# A helical minibinder against an EF-Tu/EF1A C-terminal domain protein

The target is a Bacteroidota protein annotated as containing a translation elongation factor EF-Tu/EF1A C-terminal domain, and the sequence used may be only one domain of it. Its site consists mostly of strands and loops, with a mix of hydrophobic and charged side chains. The binder has 85 residues in four helices.

Target sequence: MKLAIEKHIKGDELYLYMGGKLIYKRWLKTGESKIFDVMAYDKYTYTSIKDIECKGVDMICLKARIKMRTTSEGGRKTGFSSGYRPNHVFNQEQEGVWIESFIGDITFDDSELIYPGEERIVTVRFLCYSSIERYLNVGREWYIYEANKLIGVGEILEFNK

Starting binder: SDIRALEEEIRWLLEDIEEGANPASLVVNFSEAVQRAKRFGVLDEEQTKYYEAFIRIAEEDPEGNVKELEDFAYEVLDRVKEKLQ

Predicted starting complex, target first:
Amino acid sequence: MKLAIEKHIKGDELYLYMGGKLIYKRWLKTGESKIFDVMAYDKYTYTSIKDIECKGVDMICLKARIKMRTTSEGGRKTGFSSGYRPNHVFNQEQEGVWIESFIGDITFDDSELIYPGEERIVTVRFLCYSSIERYLNVGREWYIYEANKLIGVGEILEFNK
Amino acid sequence: SDIRALEEEIRWLLEDIEEGANPASLVVNFSEAVQRAKRFGVLDEEQTKYYEAFIRIAEEDPEGNVKELEDFAYEVLDRVKEKLQ
């Protein structure tokens, strides 16, 4: 019988219990930690459990023109490789403030980088959330974010259903 | 389904963690996943507040909380898988 594992956050401290016994504590703001029971902690498997087999899902593919902000405009400092997955925001109340974003990878010729200030035609691929469908129109513009930083804008050129 | 899309989004998040993506982006992505999990009924209100408490701390120090963020993402993934059964 496997002992129950409980995590609790109290203030900025994380406590991990196994079978009601404290086995690990971490101060989340400093990264300091203390292991109270090494064998129990080593058996804690949250980070060691590998992915369960997952079947692929349908994706929405957009052909889009993106224009990346320059570094001086507040965009990225470096270029990015094909497969980069920023957050895509179709509606925002103001810069940096939105209710919903969509993660989508930006793909292009993988021998290249896209640098700040560049404009490029790319493919963007999204997971098929029902809430994205209302934004899928040719000519639709949207915002591209890294965390809360506006890094570019896109315009839908074409899409598949 | 929306829940299967959420499963894949969390797997994308875990891949990005392994590849060393920007920690601030990882926290935003996890926050989005938690809100979707609430919206789709995967997490109840108490569970959501638990992850939101961590998220508020991690937003102030993303780099220092990537390991714990990874652990929490696996927890949410497990609950998503349970819902898909």

Nothing here was measured: all structures and effects on binding are computational predictions. Each step alters the incumbent, meaning the best design so far, and is compared with it.

## Helices 1 and 2 and the contact at Leu28

Step 1 is E8Q/I57T. Binder Glu8 rests against target Val57 and Leu127, while binder Ile57, in helix 3, touches target Leu28. The pair is predicted to be tolerated, with no real gain, so the incumbent stays. Gln8 keeps the same neighbours, but Thr57 has no steady partner, and the shifted binder loses helix 4 contacts with target Tyr24 and Arg26. Those contacts appear to be dispensable.

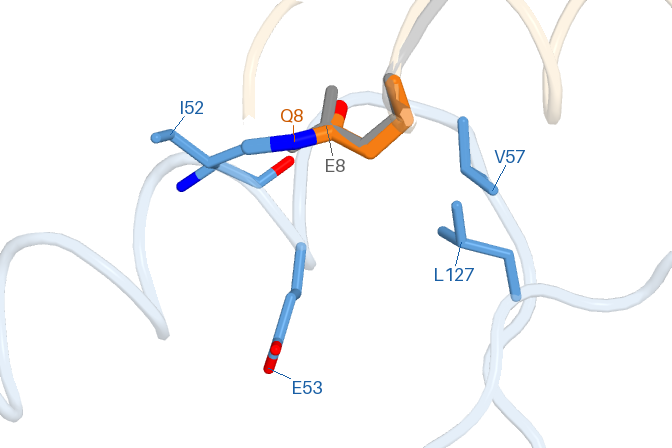
E8Q near target Val57 and Leu127, with the old side chain gray, the new one orange and target residues blue. Here and below, any dashes link polar atoms that lie close in one sampled model; only those that persist from model to model count as bonds in the text.

Step 2, E9Q/E32Q, turns two acids into amides. Binder Glu9 lies against target Ile103, Leu127 and Tyr129, hydrogen bonding to the tyrosine, and binder Glu32 bonds to target Trp98 and Ser101. This is predicted to be advantageous and becomes the incumbent. Gln9 retains Ile103 and the Tyr129 bond. Gln32 bonds to the backbone of Ile99 and Ser101 and lies against Glu100, while binder Asn29 loses its bond to target Asn87. Removing charge beside hydrophobic residues or beside acidic Glu100 could help, but neither change is isolated.

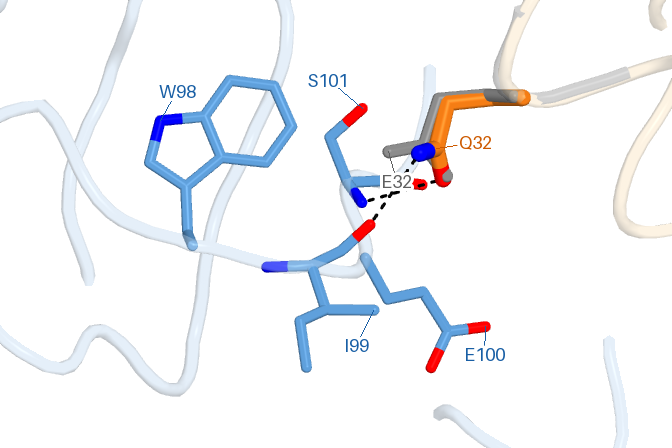
E32Q beside target Trp98, Ile99, Glu100 and Ser101.

In step 3, A5F/Q32I replaces binder Ala5, which touches target Tyr129 and bonds to it through the backbone, and the newly installed Gln32. The result is predicted to be severely damaging. No reliable binding arrangement emerges, so there are no new contacts to read. Phenylalanine may crowd the tyrosine, and isoleucine cannot make glutamine's side-chain hydrogen bonds.

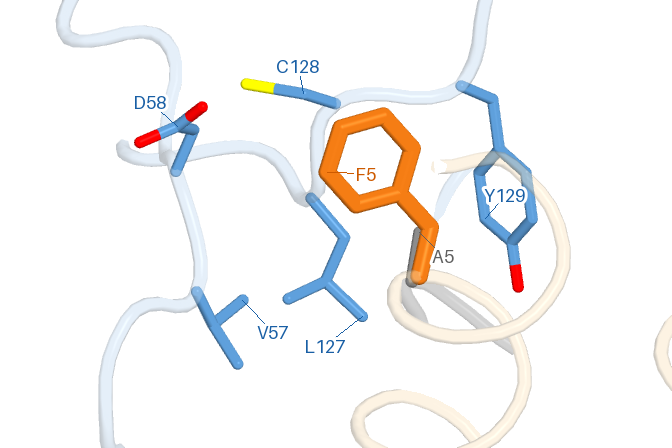
A5F overlaid on the earlier pose, near target Leu127, Cys128 and Tyr129.

Step 4 tries W12V/S25F. Binder Trp12 spans target Met59, Arg85, Ile103 and Leu127, whereas binder Ser25 only grazes Glu146 and Ala147. Here too the changes are predicted to be highly damaging, and the binder cannot be placed with confidence. Valine probably leaves much of the tryptophan's patch uncovered, though added bulk at 25 could also be responsible.

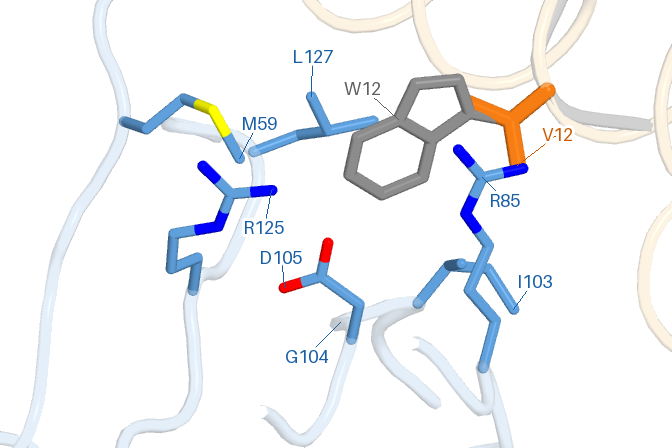
W12V overlaid on the earlier pose, among target Met59, Arg85, Ile103 and Leu127.

Step 5 is V28E/E68A. Binder Val28 sits on target Ala147, and binder Glu68 by now has no lasting target contact. The combination is predicted to be damaging. The pose moves, Glu28 hydrogen bonds to target Trp98 and Ser101, and Ala68 remains unengaged. The new bonds may not repay the cost of putting a charge where a small hydrophobic group fitted.

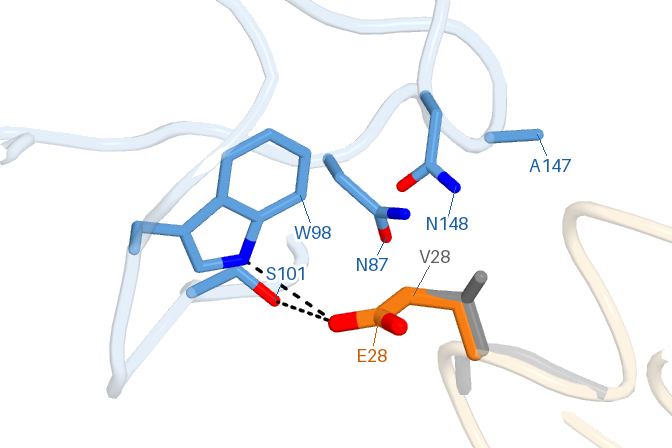
V28E with target Trp98, Ser101 and Ala147.

For step 6, E15Y/F54Y alters binder Glu15, which forms a salt bridge with target Arg85, and binder Phe54, which has no stable partner. A strongly damaging effect is predicted. Tyr15 merely brushes target Arg125, and Tyr54 finds nothing. The displaced binder also loses the Leu6 backbone bond to target Tyr129 and the packing of Gln32. Losing the salt bridge is a plausible contributor, although it is not tested alone.

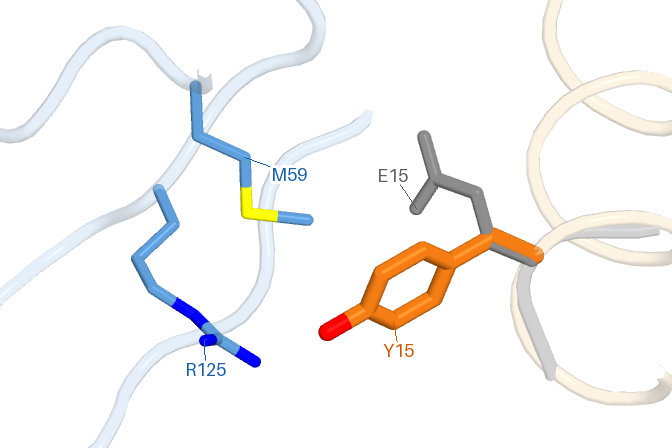
E15Y near target Met59 and Arg125.

## Around target Glu100

Step 7, Q32F/Y74Q, exchanges binder Gln32, with its bonds to the target's Ile99 and Ser101 backbone, and binder Tyr74, which makes no consistent contact. It is predicted to be damaging. Phe32 lies along target Trp98 through Ser101 without hydrogen bonding, and Gln74 stays unengaged. In the shifted pose, binder Trp12 gains target Gly104, but binder Arg39 loses its salt bridge to Glu100. Exposed backbone here may prefer a polar partner, though the change at 74 could affect the binder's own fold.

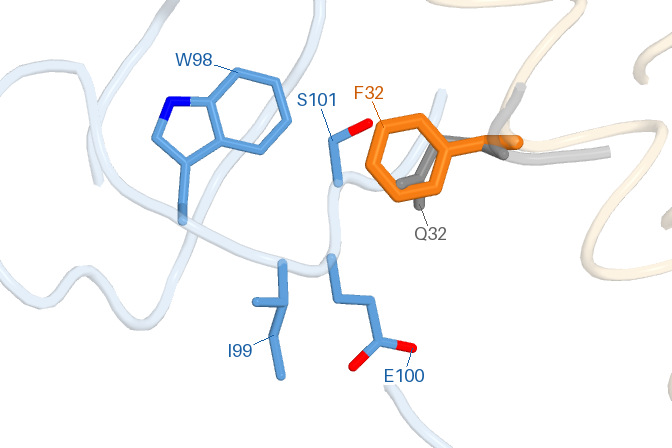
Q32F alongside target Trp98, Ile99, Glu100 and Ser101.

Step 8 makes the single change Q35M, at a helix 2 position with no steady hold on the target. Methionine is predicted to be advantageous, and this design takes over as incumbent. Met35 packs against target Glu100, as does binder Arg36 after the pose adjusts. Binder Gln9 now leans on Tyr129, and Asn29 regains its bond to Asn87. A flexible nonpolar chain probably suits the carbon portion of the glutamate while leaving its charge available to the arginines.

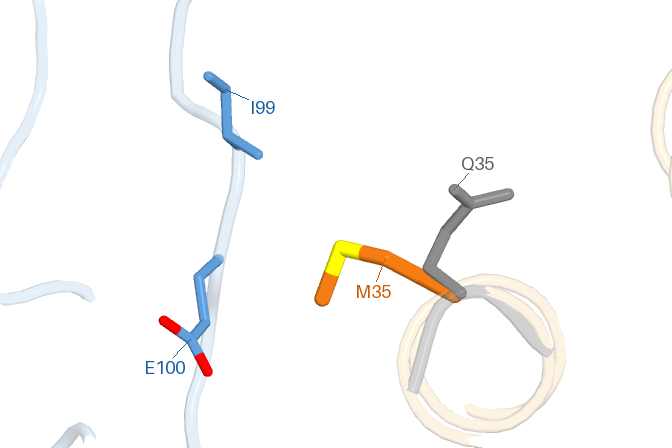
Q35M beside target Ile99 and Glu100.

Step 9, E60K, reverses the charge of binder Glu60 in helix 3, which has no persistent target contact in the incumbent. It is predicted to be tolerated, with essentially no effect, and is not kept. Lys60 is equally detached, which likely explains the indifference.

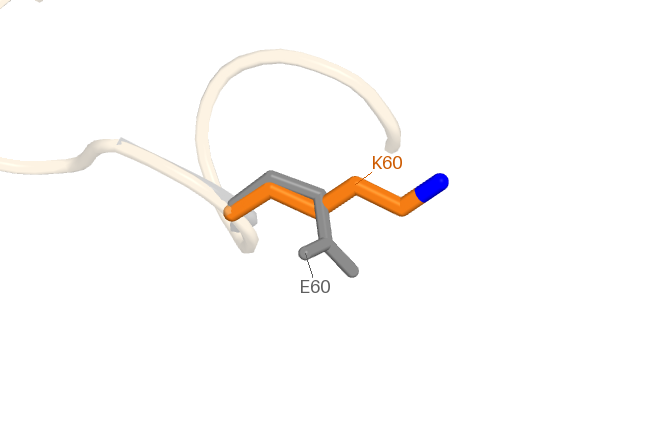
E60K, with no target residue close enough to be drawn.

Step 10 combines V28E/R36M. Binder Val28 touches target Ala147, while binder Arg36 forms a salt bridge with Glu100, bonds to the Ser101 backbone and packs against Glu100 and Tyr129. The pair is predicted to be very damaging, so Val28 and Arg36 stay. Glu28 still touches Ala147, but Met36 keeps only Tyr129. As the binder moves, Ala5 and Leu6 lose their backbone bonds to Tyr129, and Ser25 loses its bond to Ala147. Arginine's polar contacts probably matter, but V28E has also been in another damaging pair and may share the blame.

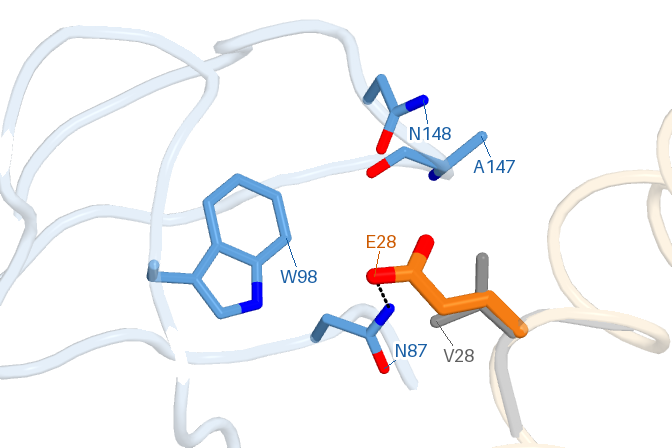
V28E near target Asn87, Trp98, Ala147 and Asn148.

## Around target Arg85, Asn87 and Tyr129

In step 11, N29Q lengthens binder Asn29, which hydrogen bonds to target Asn87 and touches Ile103. The longer amide is predicted to be tolerated, leaving the incumbent in place. Gln29 keeps Ile103 but drops the hydrogen bond, suggesting that this bond is not essential.

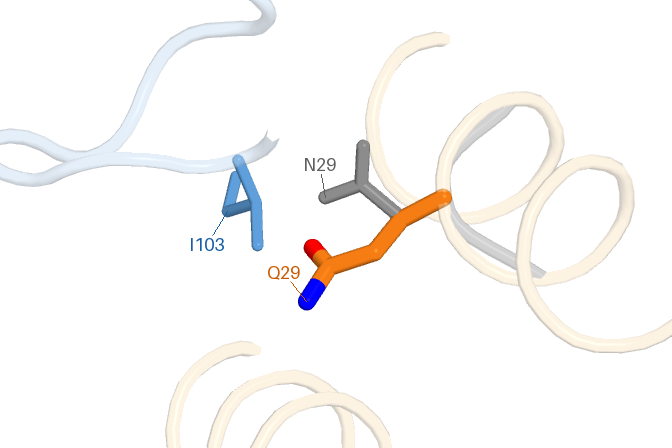
N29Q next to target Ile103.

Step 12 is D16Q, at the binder aspartate that joins Glu15 in pairing with target Arg85. This one change is predicted to be severely damaging, and no trustworthy pose remains. Glutamine is neutral and longer, so the likely inference is that Arg85 needs a well-placed negative charge here.

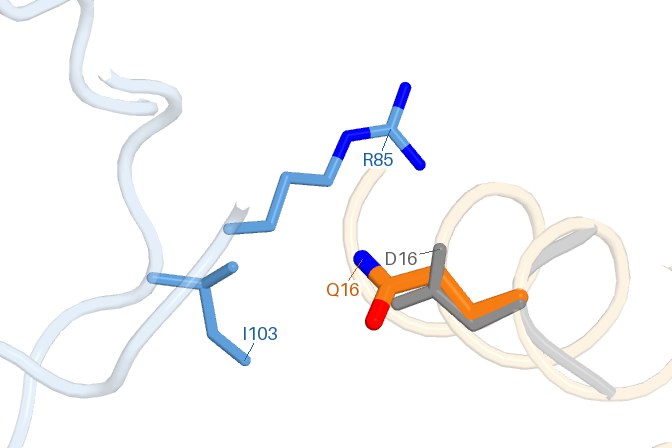
D16Q overlaid on the earlier pose, near target Arg85 and Ile103.

Step 13, D2R, concerns the start of helix 1, where binder Asp2 hydrogen bonds to both the side chain and backbone of target Ser130. Arginine is predicted to be greatly damaging. The pose shifts, and Arg2 only skims target Tyr129. A short carboxylate can accept bonds from a hydroxyl and a backbone NH, a role that a long, positive donor is unlikely to fill.

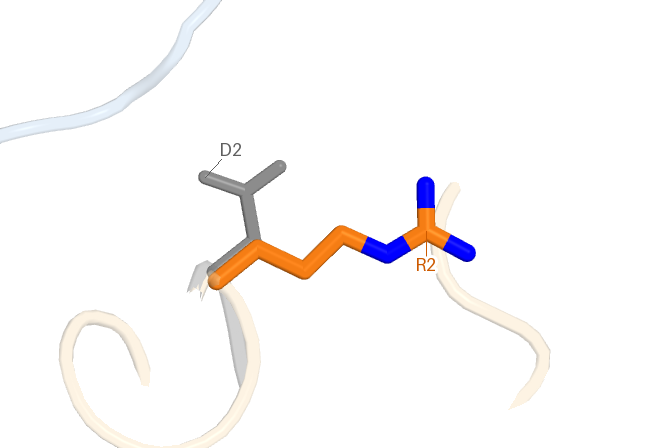
D2R, with no target residue within drawing range.

Step 14 introduces A5Y/N22H. Binder Ala5 sits against target Tyr129, and binder Asn22, in a loop, lightly touches Glu146. Together the changes are predicted to be damaging. Tyr5 reaches target Leu127 and Tyr129, His22 meets Tyr41, and the repositioned binder picks up Ile52, Tyr44 and Ile99. However, binder Leu6 and Gln9 lose their bonds to Tyr129, and Gln9 leaves Ile103. As in step 3, a ring at 5 may be too large, though it again arrives with a second change.

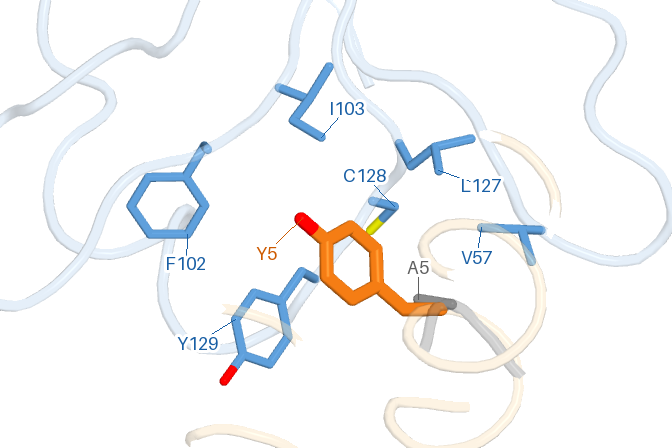
A5Y near target Leu127, Cys128 and Tyr129.

Step 15 is E8V/Q9L. Binder Glu8 touches target Leu127, and binder Gln9 contacts Ile103, Leu127 and Tyr129, hydrogen bonding to the last. These changes are predicted to be tolerated, without benefit, and are set aside. Val8 touches target Cys54 and Leu127, while Leu9 keeps only Ile103. The shifted binder gains contacts with target Lys7 and Ile99 but loses Leu6 to Tyr129, Trp12 to Met59 and the Glu15 salt bridge. Gains and losses may cancel, so that bridge is evidently not always required.

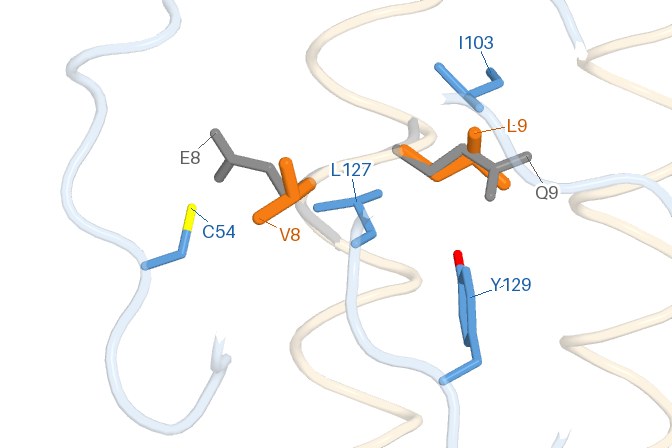
E8V and Q9L with target Cys54, Ile103, Leu127 and Tyr129.

Step 16, S25N/N29T, changes two residues a helical turn apart. Binder Ser25 bonds to the backbone of target Ala147, and binder Asn29 contacts Asn87 and Ile103. The pair is predicted to be advantageous and becomes the incumbent. Asn25 bonds to the backbone of Arg85 and Ala147 and to Asn87, and rests against Glu146, while Thr29 preserves both earlier partners. With the pose adjusted, binder Glu19 and Gly20 gain backbone bonds to target Tyr44 and Tyr41, and Asp2 packs against Ser130, though Arg36 stops packing against Glu100. Asparagine's ability to both donate and accept bonds may explain the gain, but threonine's share cannot be separated.

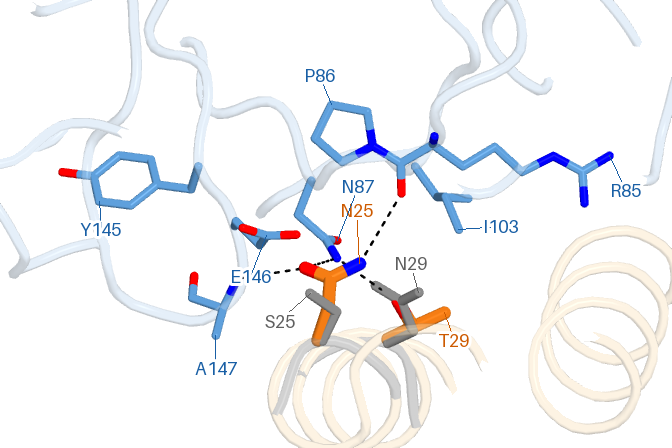
S25N and N29T among target Arg85, Asn87, Ile103, Glu146 and Ala147.

## The whole interface

The best design carries E9Q/S25N/N29T/E32Q/Q35M. These changes together are predicted to be highly advantageous relative to the start, and the interface is modelled with confidence.

Final binder: SDIRALEEQIRWLLEDIEEGANPANLVVTFSQAVMRAKRFGVLDEEQTKYYEAFIRIAEEDPEGNVKELEDFAYEVLDRVKEKLQ

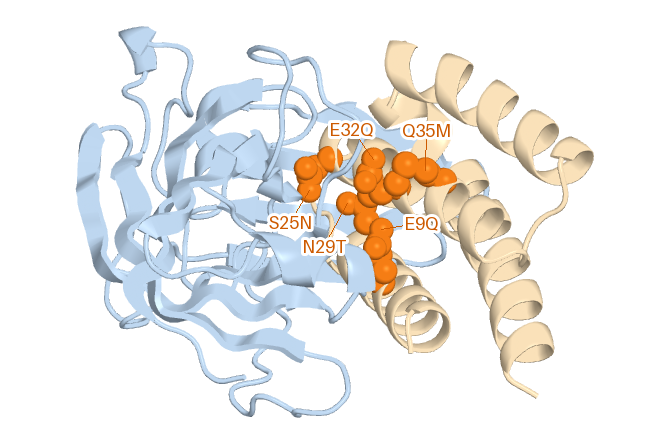
The final complex, with the target pale blue, the binder pale orange and the changed side chains as orange spheres.

The predictions favor an interface carried mainly by helices 1 and 2. On helix 1, the clearest preferences are Asp2 for target Ser130 and Asp16 for target Arg85, with Glu15 in support. Evidence from paired changes also favors a small residue at 5 beside target Tyr129 and a large aromatic at 12 over Met59, Ile103 and Leu127. Binder positions 8 and 9 allow more variety.

On helix 2, the predictions favor compact polar residues at 25 and 29 facing target Asn87, a small hydrophobe at 28 on Ala147, and an amide at 32 for the Ile99 and Ser101 backbone. Target Glu100 is well served by methionine at 35 and arginines at 36 and 39.

They argue against giving up the aspartates at 2 and 16. More tentatively, they disfavor rings at 5 or 25, shrinking 12, an acid at 28, and hydrophobic replacements at 32 or 36. Extra contacts alone are a poor guide, since they can come with a shift that breaks existing hydrogen bonds.